The target is a bacterial SnoaL-like domain-containing protein.

Target sequence: MSLEEKIVSAVHTYLASFERKDLDAIIDLYADDCWIEDPVGSDRKVGKPALREFYQIAMDAGAKGTLESEIRVAGNEAAFAFCIEIETKKGPMTINPIDVMTFNEEGKITSMRAFFGPRNQRMV

Starting binder sequence: MSRKEEDEEWLKILIKGYDEYKDEFEKSGKKLQKMEKSGNASDEEIEKEKRDFMRAMFLFMIYGEQIKVLLKKMQ

Structure prediction before any mutation:
């Protein structure tokens, strides 16, 4: 697989892993020396143990991720819009971030930044 | 509306959500404790309450992170 094909596959796996609650699948997408900012401006979560805590909570909450744009790939980077949906007692709550990811030559995620603020969240 | 006034308005909205989901996960946590101690709840009832608890905790965290980001911006 080309690097571009690996990147596209990784993004699809990333989003599918939430509904499947497949923590190992999402963590295995990351390089060992990785970090995330979720949302952009927050303190970085660094390394796989911190990411496990974060993604486990999202999966336990029943978060479901759905792609809302084509996946844009340029060099070793990707950007895509998506929706995270969580069912609440008042109805579904959504967040509509754009993720920007960087990848190493093996196609592993080295960084992820989720661009969203309160304007990008439907509050119930 | 100035940027400062807009940020203050968003902060009020975020704090309301934060407090709401904090109260919700605290109530759900107490309910879970009670269900486990009594032994009378079905597995399905316990699983539903666990999902409610985890949902509330996640939403509390999301509001909390957004508040922290906004407060940094307002400094």
């Amino acid at each position: 697989m080309s690097l571009e094909e690996k990147i596209v596959s990784a993004v699809h796996t990333y989003l599918a892993s939430f509904e499947r609650k497949d923590l190992d699948a999402i963590i295995d997408l990351y390089a060992d020396d990785c970090w995330i900012e979720d949302p952009v401006g927050s303190d970085r979560k660094v390394g796989k143990p911190a990411l496990r805590e974060f993604y486990q909570i999202a999966m336990d909450a029943g978060a479901k991720g759905t792609l809302e744009s084509e996946i844009r790939v340029a060099g070793n980077e990707a950007a895509f819009a998506f929706c995270i949906e969580i069912e609440t007692k008042k109805g579904p709550m959504t967040i509509n971030p754009i993720d920007v990811m960087t990848f190493n030559e093996e196609g592993k995620i080295t960084s992820m930044r989720a661009f969203f603020g309160p304007r990008n969240q439907r509050m119930v | 509306m100035s940027r400062k006034e807009e940020d203050e308005e968003w902060l009020k909205i975020l704090i309301k959500g934060y407090d709401e989901y904090k109260d919700e996960f605290e109530k759900s946590g107490k309910k879970l404790q009670k269900m486990e101690k009594s032994g009378n709840a079905s597995d399905e009832e316990i699983e539903k309450e666990k999902r409610d608890f985890m949902r509330a905790m996640f939403l509390f965290m999301i509001y909390g992170e957004q508040i922290k980001v906004l407060l940094k911006k307002m400094q």

All structures and outcomes here are model predictions, and none has been checked by experiment.

Following Met54Leu, in the binder's second helix, the target is predicted to be bound about as well as by the starting design. Methionine lies against Ile57 and Asp60 on a target helix, while the shorter leucine reaches only Asp60. The touch on Ile57 seems dispensable from this position. The starting design remains the incumbent.

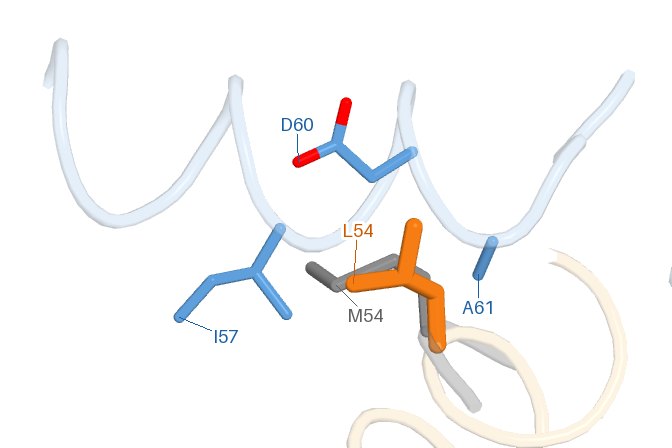
Met54Leu beside target Ile57, Asp60 and Ala61, with the old side chain in gray, the new one in orange and target residues in blue. In every panel, a dashed line is a polar contact in that particular model; some don't hold up in repeat predictions, and the text doesn't count them.

The thing to know about Ile13Thr, in the first helix, is that it leaves the predicted interaction essentially alone. Isoleucine rests on target Met123, whereas the smaller, more polar threonine finds no lasting partner. That hydrophobic contact appears to contribute little, and the incumbent stays.

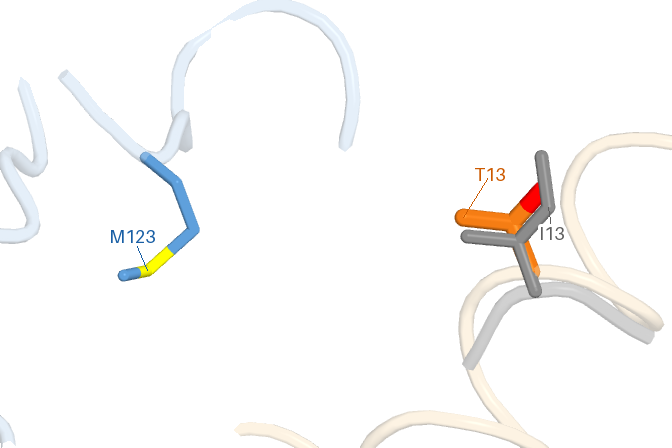
Ile13Thr with target Met123.

Quick pass on Glu6Lys with Leu14Ile, both in the first helix: they seem to hurt predicted binding. The charge reversal removes a salt bridge to target Arg119 and puts a positive side chain near that positive loop residue. Isoleucine keeps leucine's contact with target Pro118, but binder Gln66 slips off target Phe116. Either edit could be responsible, and neither is kept.

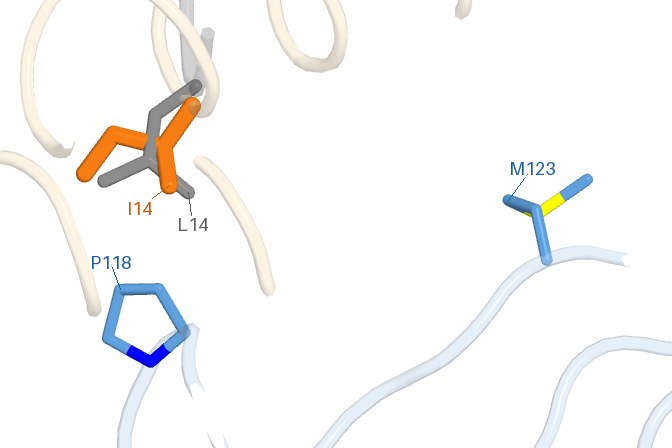
Leu14Ile with target Pro118 and Met123.

Following Trp10Tyr and Gln66Ile, the target is expected to be bound far worse than by the incumbent. In the incumbent, Trp10 covers target Pro118 and Arg119, while Gln66, from the second helix, lies against target Phe116 and Pro118 and hydrogen-bonds to Gln121. The variant cannot be placed on the target reliably, so its contacts are unknown. Shrinking the ring and removing the amide together may undermine the hold on this loop. Both edits are dropped.

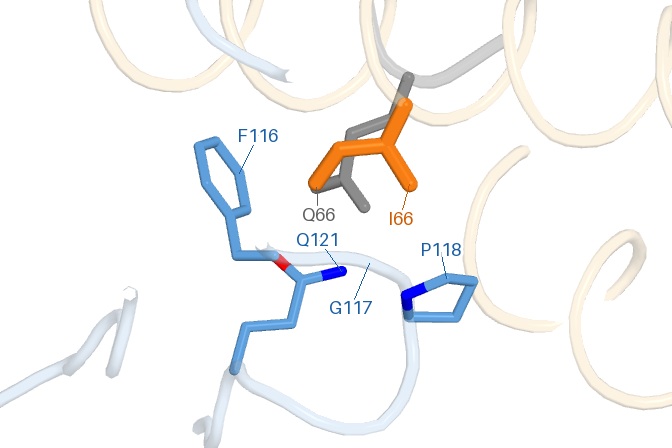
Gln66Ile with target Phe116, Gly117, Pro118 and Gln121.

The thing to know about Arg55His with Gln66Ile, both in the second helix, is that the pair weakens the modelled interaction. Histidine preserves arginine's contact with target Ile86 and its hydrogen bond to the Glu87 backbone, and adds packing and a backbone bond at target Ala61. Binder Ile62 also reaches target Ile95. Ile66 still touches target Phe116 and Pro118 but cannot hydrogen-bond to Gln121. That loss is a plausible cause, since both Ile66 variants so far fare poorly, though it is not isolated. The incumbent stands.

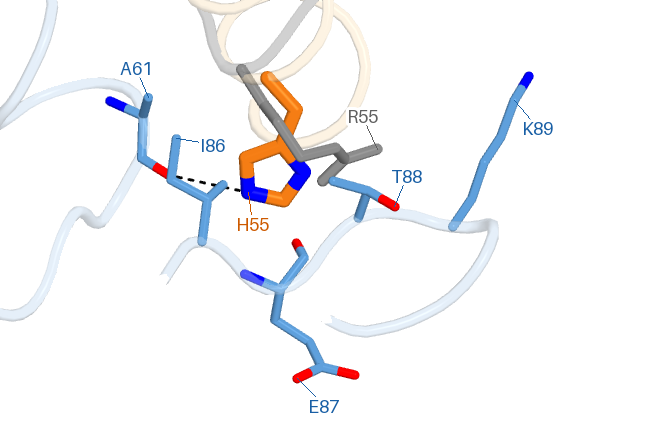
Arg55His with target Ala61, Ile86, Glu87, Thr88 and Lys89.

Quick pass on Tyr21Phe, in the first helix, with Arg55Leu: the pair seems binding-neutral in the model. Tyrosine only grazes target Thr88, and phenylalanine has no stable contact. Leucine gives up arginine's hold on target Ile86 and Glu87 and settles on Thr88, while binder Asp52 meets target Lys89. Arginine's backbone hydrogen bond looks replaceable, but neither edit is carried forward.

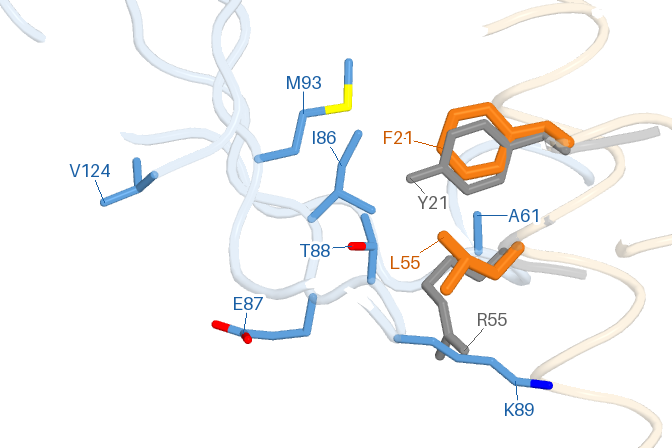
Arg55Leu and Tyr21Phe with target Ala61, Ile86, Glu87, Thr88, Lys89 and Met93.

Following Phe58Met and Ile62Val, in the second helix, predicted binding is about level with the incumbent's. Methionine fills phenylalanine's place among target Ile57, Ala58, Ala61 and Ile86, as a long hydrophobic side chain reasonably can. Valine sits against target Ile95, which isoleucine only brushes. Elsewhere, binder Arg55 gains packing on target Glu87, binder Met57 leaves target Ile57, and binder Tyr63 loses its hydrogen bond to target Gln121. Gains and losses may cancel, and the incumbent is unchanged.

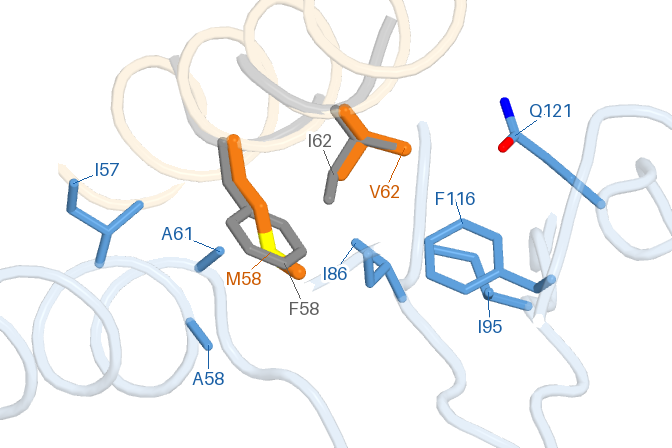
Phe58Met and Ile62Val with target Ile57, Ala58, Ala61, Ile86 and Ile95.

The thing to know about Glu20Asp, in the first helix, is that it makes little difference to the computed interaction. Glutamate forms a salt bridge with Lys90 on a target loop, which the shorter aspartate hardly reaches. Binder Met57 again leaves target Ile57. Neither contact seems important, perhaps because water competes well for a loop lysine. The edit is not kept.

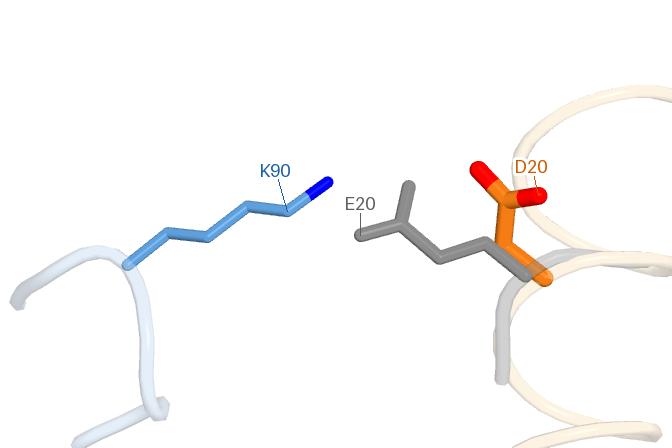
Glu20Asp with target Lys90.

Quick pass on Phe58Val: it seems to hurt predicted binding badly. Phenylalanine spans the gap between a target helix and Ile86 on a strand, while valine keeps target Ile57 and Ala61 but loses Ala58 and Ile86. Binder Met57 also loses target Ile57. New contacts from binder Ile62 to target Ile95, and a salt bridge from binder Lys68 to target Asp43, do not compensate. Given methionine's showing, the pocket probably needs hydrophobic reach, and valine is also a poor helix former. Phe58 stays.

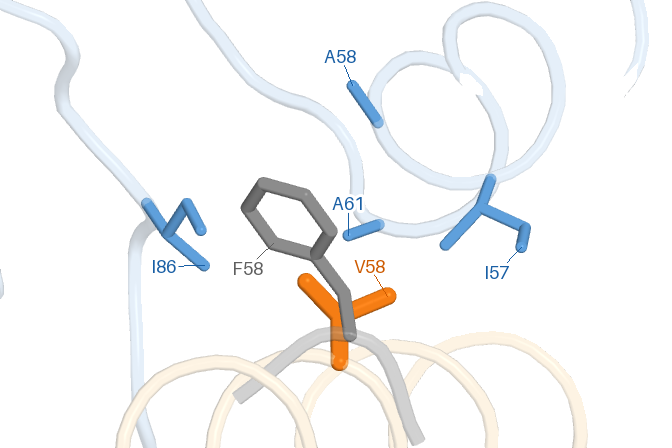
Phe58Val with target Ile57, Ala58, Ala61 and Ile86.

Following Leu14Tyr and Tyr63Phe, one in each helix, the target is expected to be bound much more weakly than by the incumbent. Tyr14 keeps leucine's contact with target Pro118 and adds Met123. Phe63 stays on target Met123 but lacks the hydroxyl that bonded to Gln121. Binder Trp10 comes off target Arg119, and binder Met57 off target Ile57. The larger ring at 14 may crowd Trp10, though this step cannot separate the edits. Both are discarded.

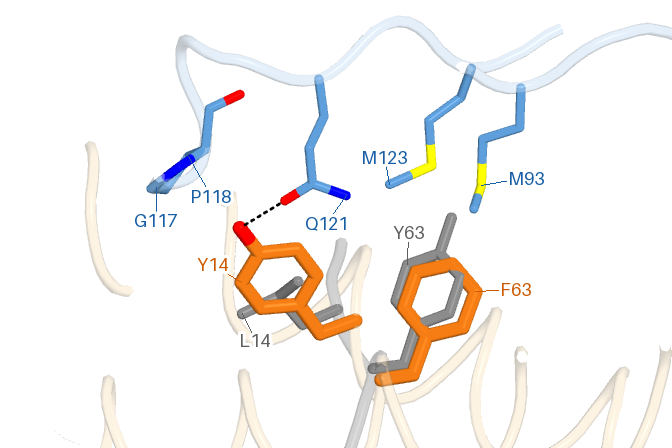
Tyr63Phe and Leu14Tyr with target Met93, Pro118, Gln121 and Met123.

The thing to know about Glu6Gln is that it leaves predicted binding roughly where it is. The neutral amide loses the salt bridge to target Arg119 and gains nothing. The earlier decline with Glu6Lys and Leu14Ile therefore more likely reflects the added positive charge or the edit at 14 than the missing bridge. The incumbent keeps Glu6.

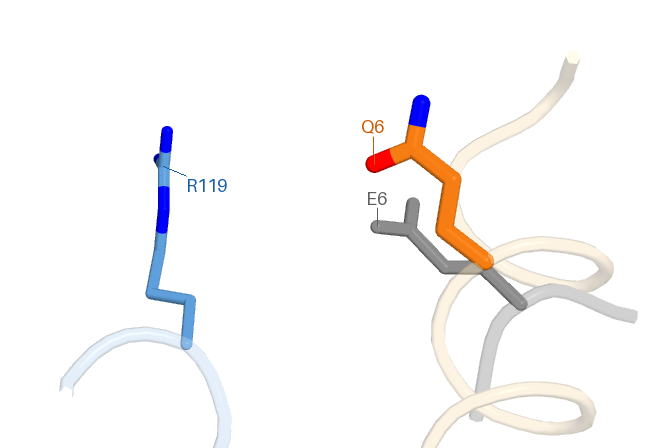
Glu6Gln with target Arg119.

Quick pass on Tyr63Phe alone: it seems neutral for predicted binding. The ring gives up the hydrogen bond to target Gln121 and moves from target Met123 to Met93. Since this is tolerated, suspicion for the large drop in the paired step falls on Leu14Tyr, alone or in combination. The incumbent remains.

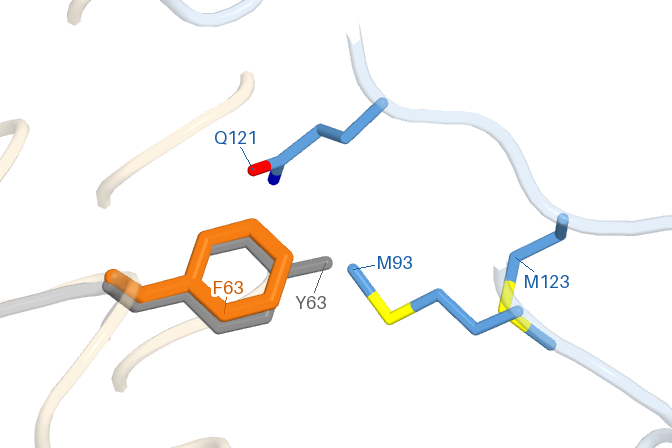
Tyr63Phe with target Met93, Gln121 and Met123.

Following Phe58Met and Lys72Gln, the modelled hold on the target is weaker than the incumbent's. Methionine again keeps phenylalanine's partners, and binder Ile62 gains target Ile95. Near the end of the second helix, Lys72 hydrogen-bonds to the backbone of target Gly41 and forms a salt bridge with Asp43, whereas glutamine merely skims Gly41. Met58 is tolerated alongside Val62, so the lost charge is the likelier cause. Neither edit is adopted.

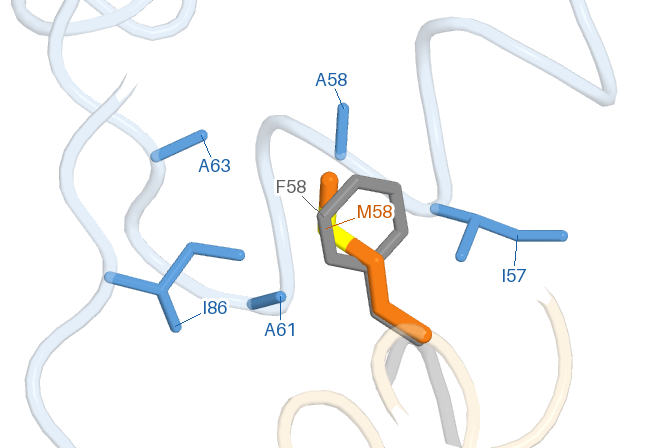
Phe58Met with target Ile57, Ala58, Ala61 and Ile86.

The thing to know about Arg55Ala is that it strengthens the predicted interaction. Alanine forfeits arginine's packing on target Ile86 and its bond to the Glu87 backbone, only brushing these residues and Ala61. Its neighbors do more: binder Leu59 reaches target Ile86, and target Lys89 gains a salt bridge with binder Glu49 and contact with binder Asp52. This comes despite binder Met57, Tyr63 and Gln66 losing contacts with target Ile57, Gln121 and Phe116, respectively. A small, helix-favoring residue may let the helix seat better here, which would fit the lack of gain in the bulkier His55 and Leu55 variants. This design becomes the incumbent.

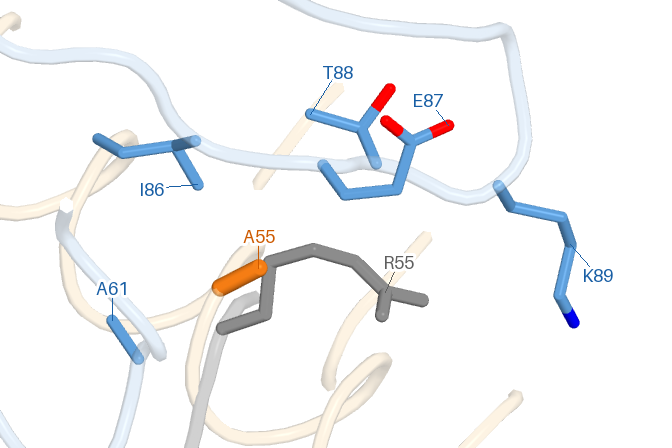
Arg55Ala with target Ala61, Ile86, Glu87, Thr88 and Lys89.

Quick pass on Met61Glu with Gln66Arg, both in the second helix: they seem to hurt predicted binding severely. In the new incumbent, Met61 lies on target Phe54 and Ile57, while glutamate scarcely touches Ile57. Arg66 keeps the hydrogen bond to target Gln121 and adds Phe116 and Pro118. Binder Tyr63 shifts from target Met93 to Gln121, binder Met54 gains target Ala61, and binder Leu59 loses target Ile86. A charge against a hydrophobic patch is the likelier problem, though arginine is not cleared. Both edits are dropped.

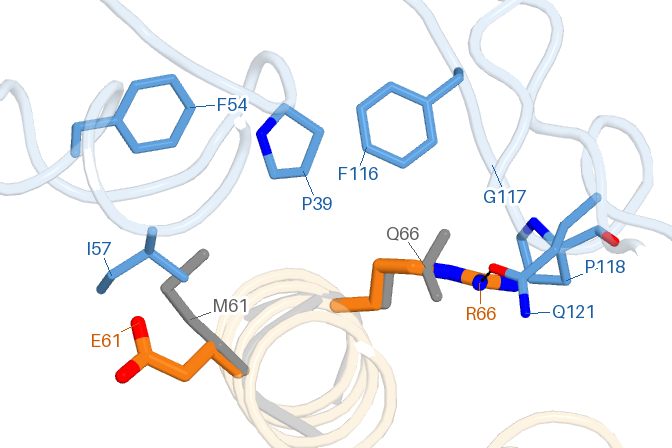
Gln66Arg and Met61Glu with target Phe54, Ile57, Phe116, Pro118 and Gln121.

Following Glu49Pro and Asp52Ser, earlier in the second helix, the target is predicted to be bound worse than by the incumbent. Proline loses the salt bridge to target Lys89, and serine retains only a trace of aspartate's contact with it. Binder Tyr21 gains target Thr88. Removing the acids around the lysine may explain the decline, as may proline's disruption of the helix. The incumbent holds.

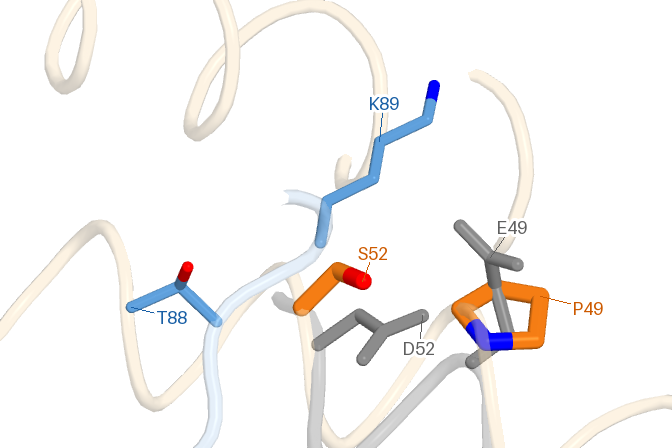
Asp52Ser and Glu49Pro with target Thr88 and Lys89.

The thing to know about Tyr21Phe with Tyr63Asn is that together they strengthen the computed interaction. In the incumbent, both tyrosines lie against target Met93. Phe21 keeps that contact, while the compact Asn63 leaves it and hydrogen-bonds to target Gln121. Binder Gln66 regains target Phe116, and binder Met54 reaches target Ala61. One ring on the methionine and an amide facing the glutamine may fit better than two rings competing for space, but neither edit is tested alone. Both are carried forward.

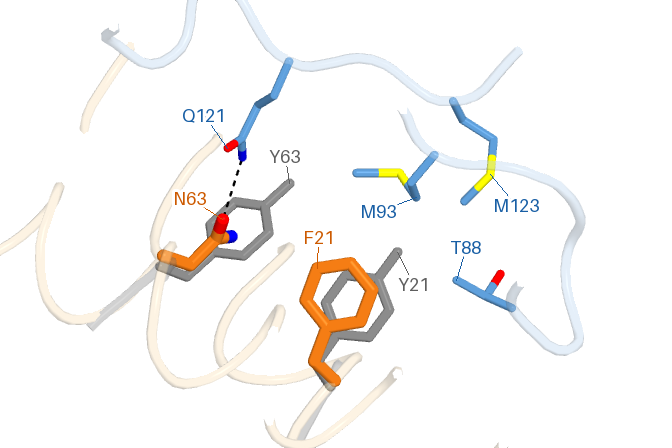
Tyr21Phe and Tyr63Asn with target Thr88, Met93, Gln121 and Met123.

This design, carrying Tyr21Phe, Arg55Ala and Tyr63Asn, is the best overall. It is predicted to bind far better than the starting design, and its modelled interface is confident.

Final binder sequence: MSRKEEDEEWLKILIKGYDEFKDEFEKSGKKLQKMEKSGNASDEEIEKEKRDFMAAMFLFMINGEQIKVLLKKMQ

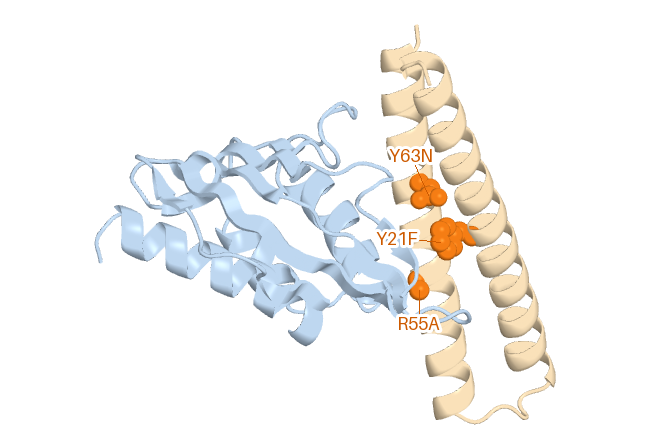
The whole final complex, with the target in pale blue, the binder in pale orange and side chains that differ from the start as orange spheres.

For this target, the predictions favor a hydrophobic center on the binder's second helix. Position 58 needs a large nonpolar side chain, such as phenylalanine, that reaches from target Ile57, Ala58 and Ala61 across to Ile86. Around it, binder Met61 covers target Phe54 and Ile57, and binder Leu59 covers target Ile86 and Met93. Position 55 does best as alanine.

Further out, mostly on the evidence of paired edits, they favor binder Trp10 and Leu14 on target Pro118, Phe21 on target Met93, and amides at 63 and 66 facing target Gln121. They also favor lysine at 72 for target Gly41 and Asp43, and acids at 49 and 52 for target Lys89. The salt bridges from binder positions 6 and 20 and the packing at 13 appear optional.

The clearest thing to avoid is a short side chain like valine at 58. Designs with a charge at 61, isoleucine at 66, tyrosine at 10 or 14, lysine at 6, glutamine at 72 or proline at 49 are also predicted to bind worse, although each shares the blame with a second edit.